The target is a type II toxin-antitoxin system RelE/ParE family toxin from Polaromonas sp.

Target sequence: MAGIKPALHSPQASVDIENTIDYYLVEAPHMVEHFVDALENAIAHIQRSPGTGSPRYAVELNIPGLQFWTLANFPFSLFYMEHDDHLWVVRLVHMSRDIPPSLQAGVV

Starting binder sequence: SLKDMKKKRAQRLIKRLKRFFSRLKESFEAVFSSNDSDFNADYYSVEYLDSILDNVANKVARLLP

All structures and binding outcomes described here come from computation, not from measurement.

## Step 1: Position 27

Flagging valine in place of the binder's Ser27: predicted binding is probably far looser than for the running best, here the starting design. Ser27, in the first helix, only grazes the target's Pro6, Ala7 and Leu8, where a loop runs into a strand. With valine, no reliable complex emerges. A branched side chain that cannot hydrogen bond may suit this spot poorly, and serine stays.

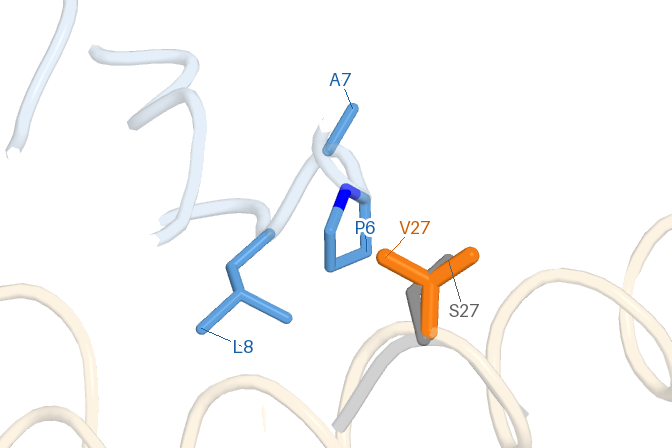
Valine in place of Ser27, laid onto the earlier pose near Pro6, Ala7 and Leu8, with the old side chain gray, the new one orange and target residues blue. These views use one predicted model apiece and draw its polar contacts as dashes; the discussion ignores those that don't recur across predictions.

## Step 2: Position 49

It seems from the prediction that the variant with aspartate in place of Leu49 binds much less strongly than the running best. Leu49, in the binder's second helix, merely brushes the target's Ser14, yet the variant has no dependable placement. So faint a contact does not explain this. Perhaps leucine helps hold the binder's helices together, which a charged group would do badly. Leucine is kept.

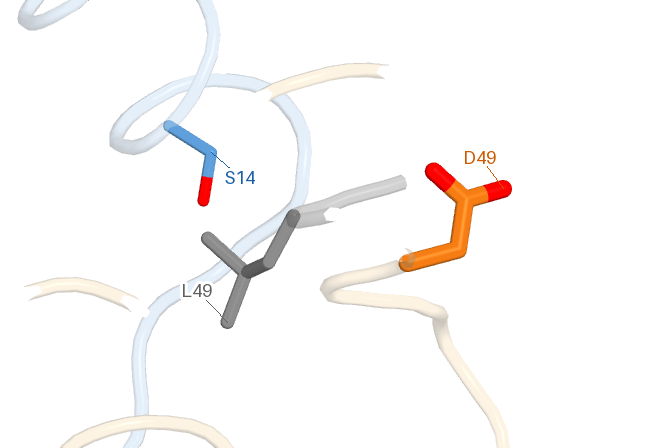
Aspartate in place of Leu49, beside the target's Ser14.

## Step 3: Position 27

If you put aspartate in place of the binder's Ser27, predicted binding goes up. Where serine hardly touches the target, aspartate packs against its Pro6 and hydrogen bonds to its Ala7 backbone and to Gln47. A carboxylate is a good acceptor, so it plausibly satisfies donors here that valine cannot. Asp27 joins the running best.

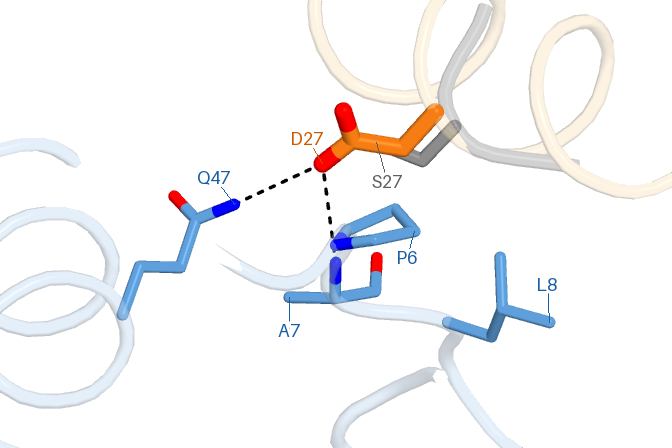
Aspartate in place of Ser27, with the target's Pro6, Ala7, Leu8 and Gln47.

## Step 4: Position 13

The predicted effect of methionine in place of Leu13, judged against the running best, is about neutral. Both side chains reach from the binder's first helix to the target's Val32 and Glu33. Their similar size and nonpolar character presumably let them do the same job. Leucine remains.

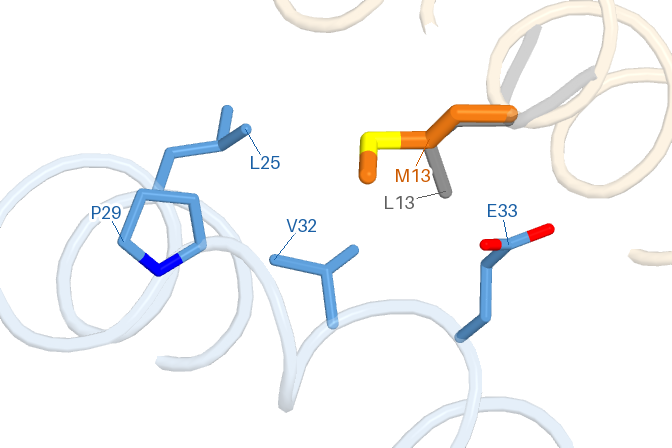
Methionine in place of Leu13, with the target's Leu25, Pro29, Val32 and Glu33.

## Step 5: Position 59

Flagging asparagine in place of Lys59: the modelled complex is probably looser than the running best. Lysine, in the binder's second helix, lies against the target's Asp22 and forms a salt bridge with it. The shorter, neutral asparagine offers only a hydrogen bond.

Farther off, the binder's Asp27 loses its hydrogen bonds and its Phe20 leaves the target's Val36, though binder residues Arg16, Phe32 and Val56 gain packing. The lost charge pairing and these distant shifts may both contribute. Lys59 stays.

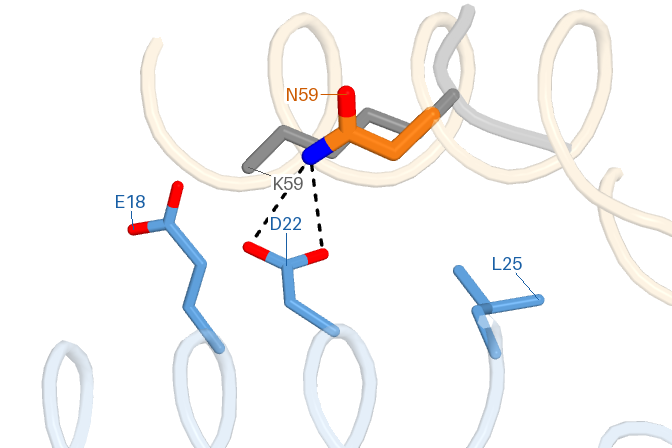
Asparagine in place of Lys59, with the target's Glu18, Asp22 and Leu25.

## Step 6: Position 27

It seems that the variant with methionine in place of the binder's Asp27 binds far less strongly than the running best in the prediction. No credible pose is found. Methionine cannot reproduce aspartate's hydrogen bonds to the target's Ala7 and Gln47. Since valine also fares badly and serine is tolerated, the site appears to favor small polar groups. Aspartate is retained.

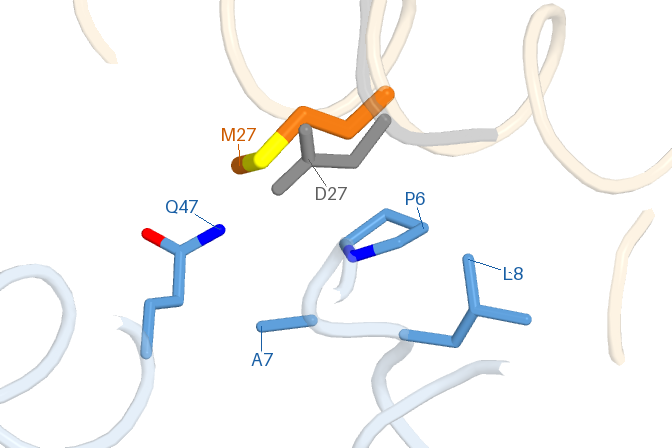
Methionine in place of Asp27, with the target's Pro6, Ala7, Leu8 and Gln47.

## Step 7: Position 56

If you put leucine in place of Val56, in the binder's second helix, binding is expected to go up. Valine rests on the target's Ile21, while leucine keeps that contact and also reaches Glu18, a turn away on the same helix. Even a charged residue has a nonpolar stem to pack against, and leucine's extra length likely covers more of this surface. Leu56 is carried forward.

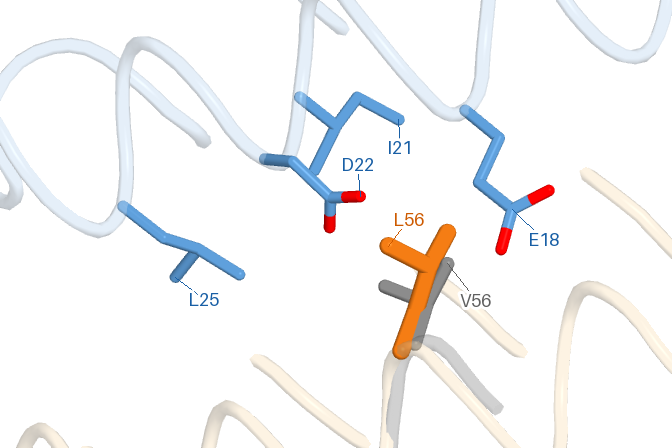
Leucine in place of Val56, with the target's Glu18, Ile21, Asp22 and Leu25.

## Step 8: Positions 20, 27, 55 and 59

This step puts arginine in place of Phe20, isoleucine in place of Asp27, histidine in place of Asn55 and serine in place of Lys59. The predicted effect on binding, judged against the running best, is a large reduction, with no trustworthy pose.

In the running best, the binder's Phe20 covers a mostly nonpolar patch of target helix formed by Val36, Leu39, Glu40 and Ile43, an awkward home for arginine's charge. Isoleucine cannot supply Asp27's hydrogen bonds, and serine cannot make Lys59's salt bridge. The binder's Asn55 only skims the target's Glu18. There are several suspects and no way to apportion blame, and none of the replacements is kept.

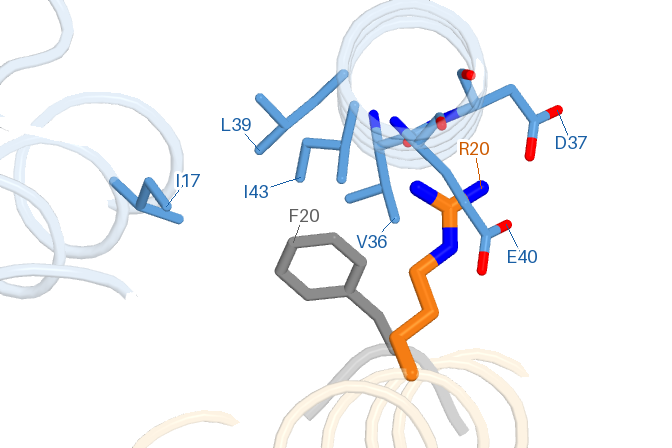
Arginine in place of Phe20, laid onto the earlier pose near the target's Ile17, Val36, Asp37, Leu39, Glu40 and Ile43.

## Step 9: Position 30

Flagging glutamate in place of Ala30: predicted binding is probably indistinguishable from the running best. Alanine, in the binder's first helix, has no consistent contact, whereas glutamate reaches the target's Pro6. The binder's Arg12 and Arg23 also gain salt bridges to the target's Glu33 and Glu40, respectively. These additions bring no clear benefit, perhaps because water competes for exposed charges. Alanine stays.

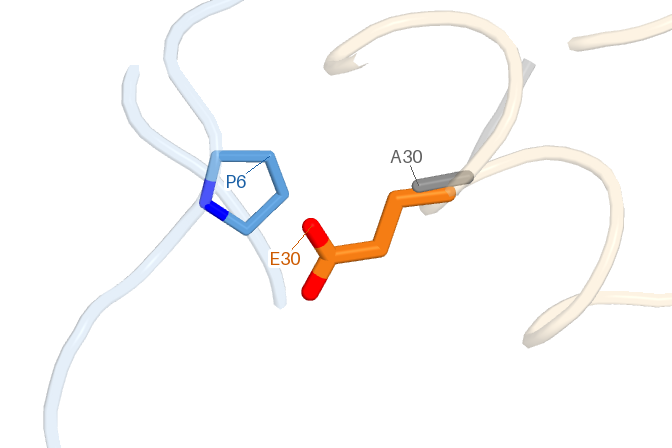
Glutamate in place of Ala30, beside the target's Pro6.

## Step 10: Position 28

It seems that the variant with aspartate in place of Phe28 is much weaker in modelled binding than the running best. The phenylalanine ring extends from the binder's first helix onto Leu8 in the target's strand, and with aspartate the binder finds no convincing position. The side chain that helps at neighboring position 27 probably hurts here because it faces a nonpolar partner. Phe28 is kept.

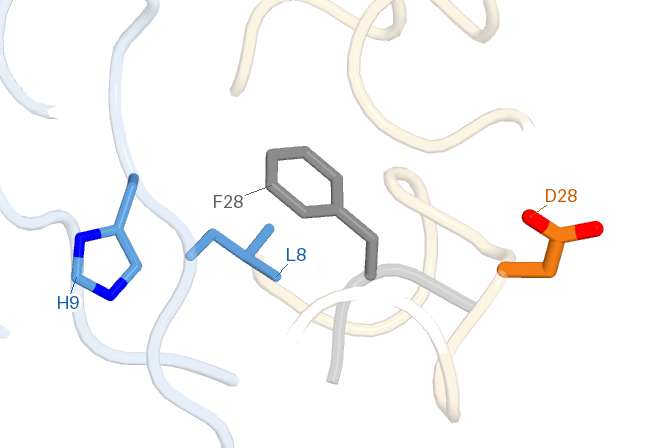
Aspartate in place of Phe28, laid onto the earlier pose near the target's Leu8 and His9.

## Step 11: Position 56

If you put lysine in place of the binder's Leu56, predicted binding goes down sharply. Leucine packs on the target's Glu18 and Ile21, while the lysine variant yields no reliable complex. The target's nearby Glu18 and Asp22 might seem to invite a positive charge, but the results with valine and leucine suggest that nonpolar cover for Ile21 matters more. Leucine remains.

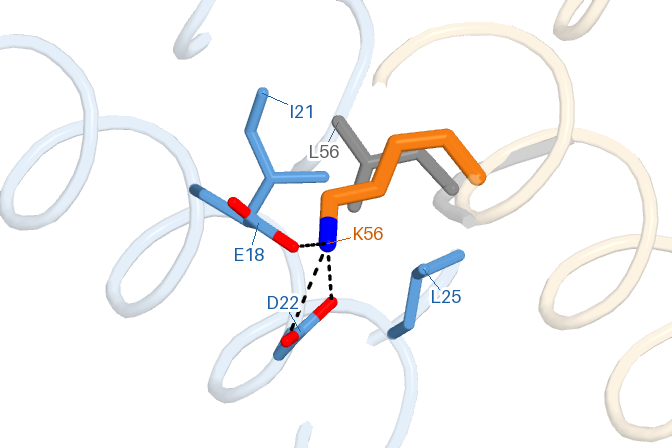
Lysine in place of Leu56, with the target's Glu18, Ile21, Asp22 and Leu25.

## Step 12: Position 48

The computed effect of glutamine in place of Tyr48, judged against the running best, is an improvement. Tyrosine, in the binder's second helix, lies across the target's Pro11, Ser14 and Val15. Glutamine keeps only the packing on Pro11 but adds a hydrogen bond to its backbone. Elsewhere, the binder's Phe28 gains contact with the target's His9, and its Asn55 hydrogen bonds to the target's Glu18. The slimmer side chain may let the binder seat better. Gln48 enters the running best.

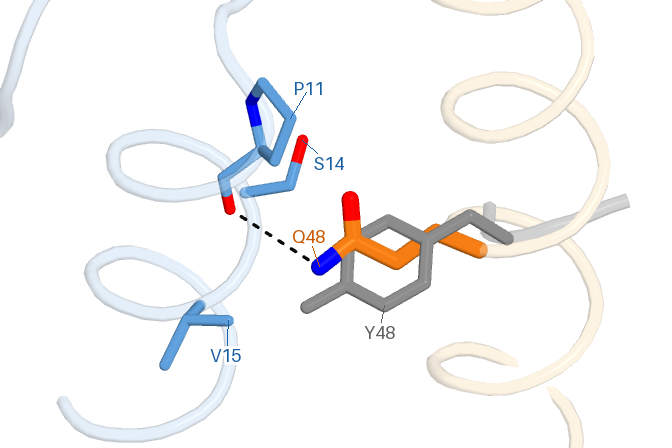
Glutamine in place of Tyr48, with the target's Pro11, Ser14 and Val15.

## Step 13: Positions 9, 16, 28 and 52

Flagging histidine in place of Arg9, alanine in place of Arg16, leucine in place of Phe28 and leucine in place of Ile52: together, probably far looser than the running best in the prediction.

Alanine gives up Arg16's packing on the target's Val36 and its salt bridges to Asp37 and Glu40. The binder's Leu28 holds the target's Leu8 but loses His9. Binder position 9 still only grazes the target's His30, and position 52 still packs on its Ser14 and Glu18. The binder's Gln48 also loses its hold on the target's Pro11, and new contacts from binder residues Arg19, Tyr44 and Lys59 evidently do not compensate. The cause cannot be pinned on one replacement, and the set is dropped.

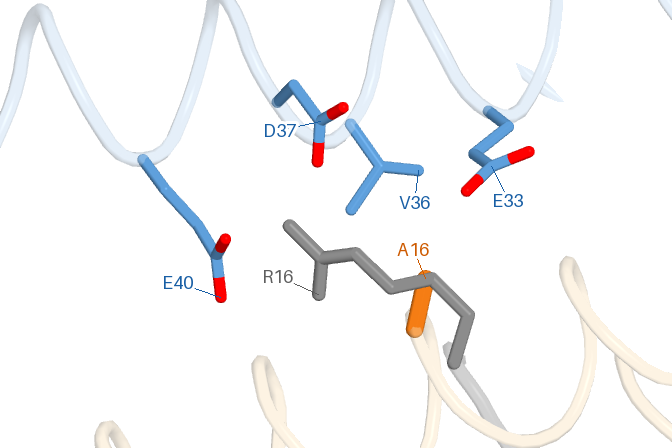
Alanine in place of Arg16, with the target's Glu33, Val36, Asp37 and Glu40.

## Step 14: Positions 9, 13, 16 and 45

Here the binder takes leucine in place of Arg9, isoleucine in place of Leu13, alanine in place of Arg16 and leucine in place of Ser45. It seems from the prediction that this variant binds more strongly than the running best.

In the first helix, Leu9 trades a faint touch on the target's His30 for packing on Pro29, and Ile13 adds the target's Leu25 to the existing Val32 contact. In the second, Leu45 packs on the target's Pro11, where serine only brushed His9. The binder's Phe20 also reaches the target's Ile17.

Ala16 again forfeits arginine's salt bridges, so these are dispensable, at least in this setting. Broader nonpolar packing plausibly explains the gain, though no replacement can be credited alone. All four are carried forward.

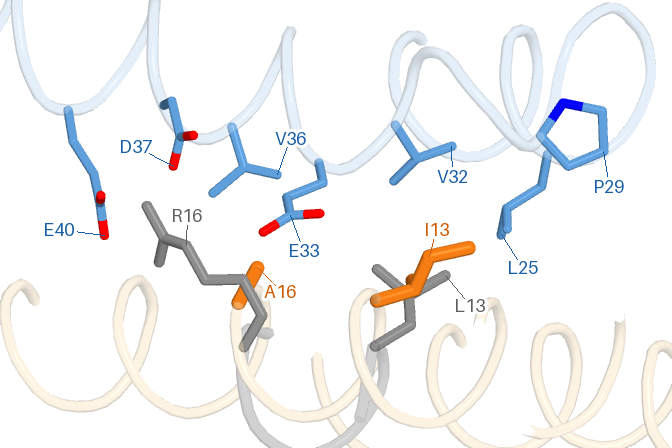
Alanine in place of Arg16 and isoleucine in place of Leu13, with the target's Leu25, Pro29, Val32, Glu33, Val36, Asp37 and Glu40.

## Step 15: Position 60

If you put phenylalanine in place of Val60, in the binder's second helix, predicted binding goes down steeply. Both side chains pack on the target's Leu25. The binder's Ile13 and Leu56 gain contact with the target's Pro29 and Asp22, respectively, while its Arg12 stops packing on the target's Glu33. These modest changes do not account for the drop, although the ring may simply be too bulky. Valine stays.

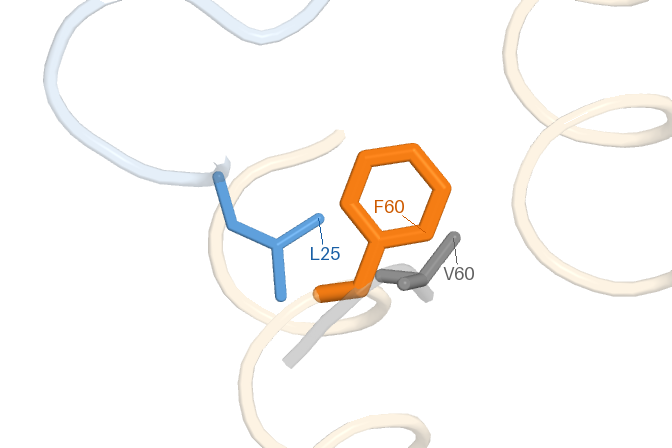
Phenylalanine in place of Val60, beside the target's Leu25.

## Step 16: Position 19

The expected effect of proline in place of Arg19, judged against the running best, is a large reduction. The binder's arginine forms salt bridges with the target's Asp37 and Glu40, and the proline variant has no dependable pose. Proline removes the charge and, lacking a backbone amide hydrogen, probably disrupts the first helix too. Arg19 is kept.

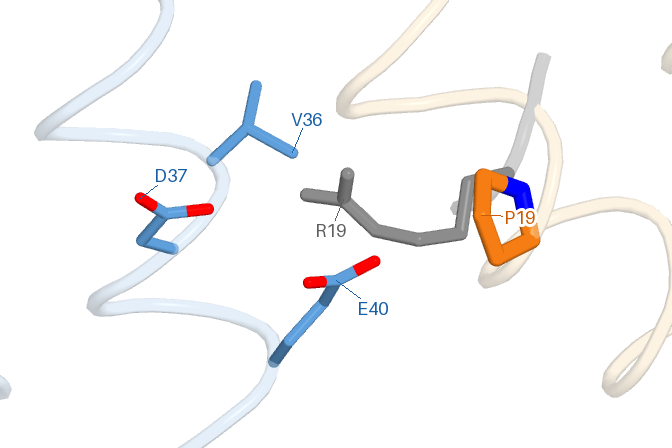
Proline in place of Arg19, laid onto the earlier pose near the target's Val36, Asp37 and Glu40.

## What the predictions favor

The overall best design comes from step 14 and carries Leu9, Ile13, Ala16, Asp27, Leu45, Gln48 and Leu56. It is predicted to bind far better than the starting design, with a confidently modelled interface.

Final binder sequence: SLKDMKKKLAQRIIKALKRFFSRLKEDFEAVFSSNDSDFNADYYLVEQLDSILDNLANKVARLLP

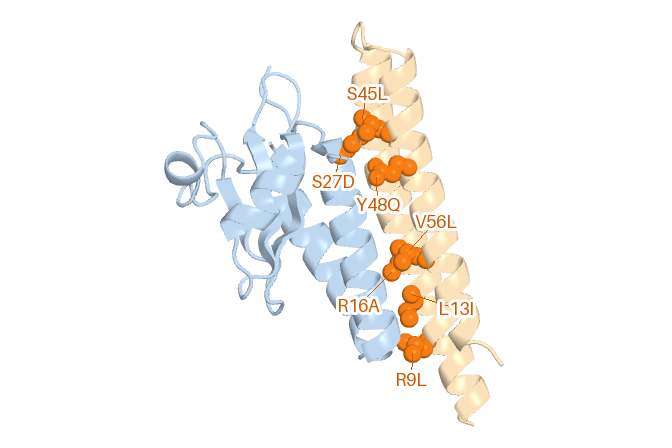
The whole final complex, with the target pale blue, the binder pale orange and side chains that differ from the start as orange spheres.

The predictions favor a broad nonpolar face. The binder's Phe20 covers the target's Ile17, Val36, Leu39 and Ile43, while its Phe28 and Val31 cover the target's Leu8. Medium-sized aliphatic side chains at binder positions 9, 13, 45, 52, 56 and 60 follow the target's helices, with leucine preferred to valine against the target's Ile21.

Polar groups are favored where they have specific partners: aspartate at binder position 27 for the target's Ala7 backbone and Gln47, glutamine at 48 for its Pro11 backbone, and lysine at 59 for its Asp22. The binder's Arg19 faces the target's Asp37 and Glu40, although extra salt bridges do not reliably help.

The predictions argue against aspartate at binder positions 28 and 49, lysine at 56, nonpolar side chains at 27, asparagine at 59, a bulky ring at 60 and proline within the first helix.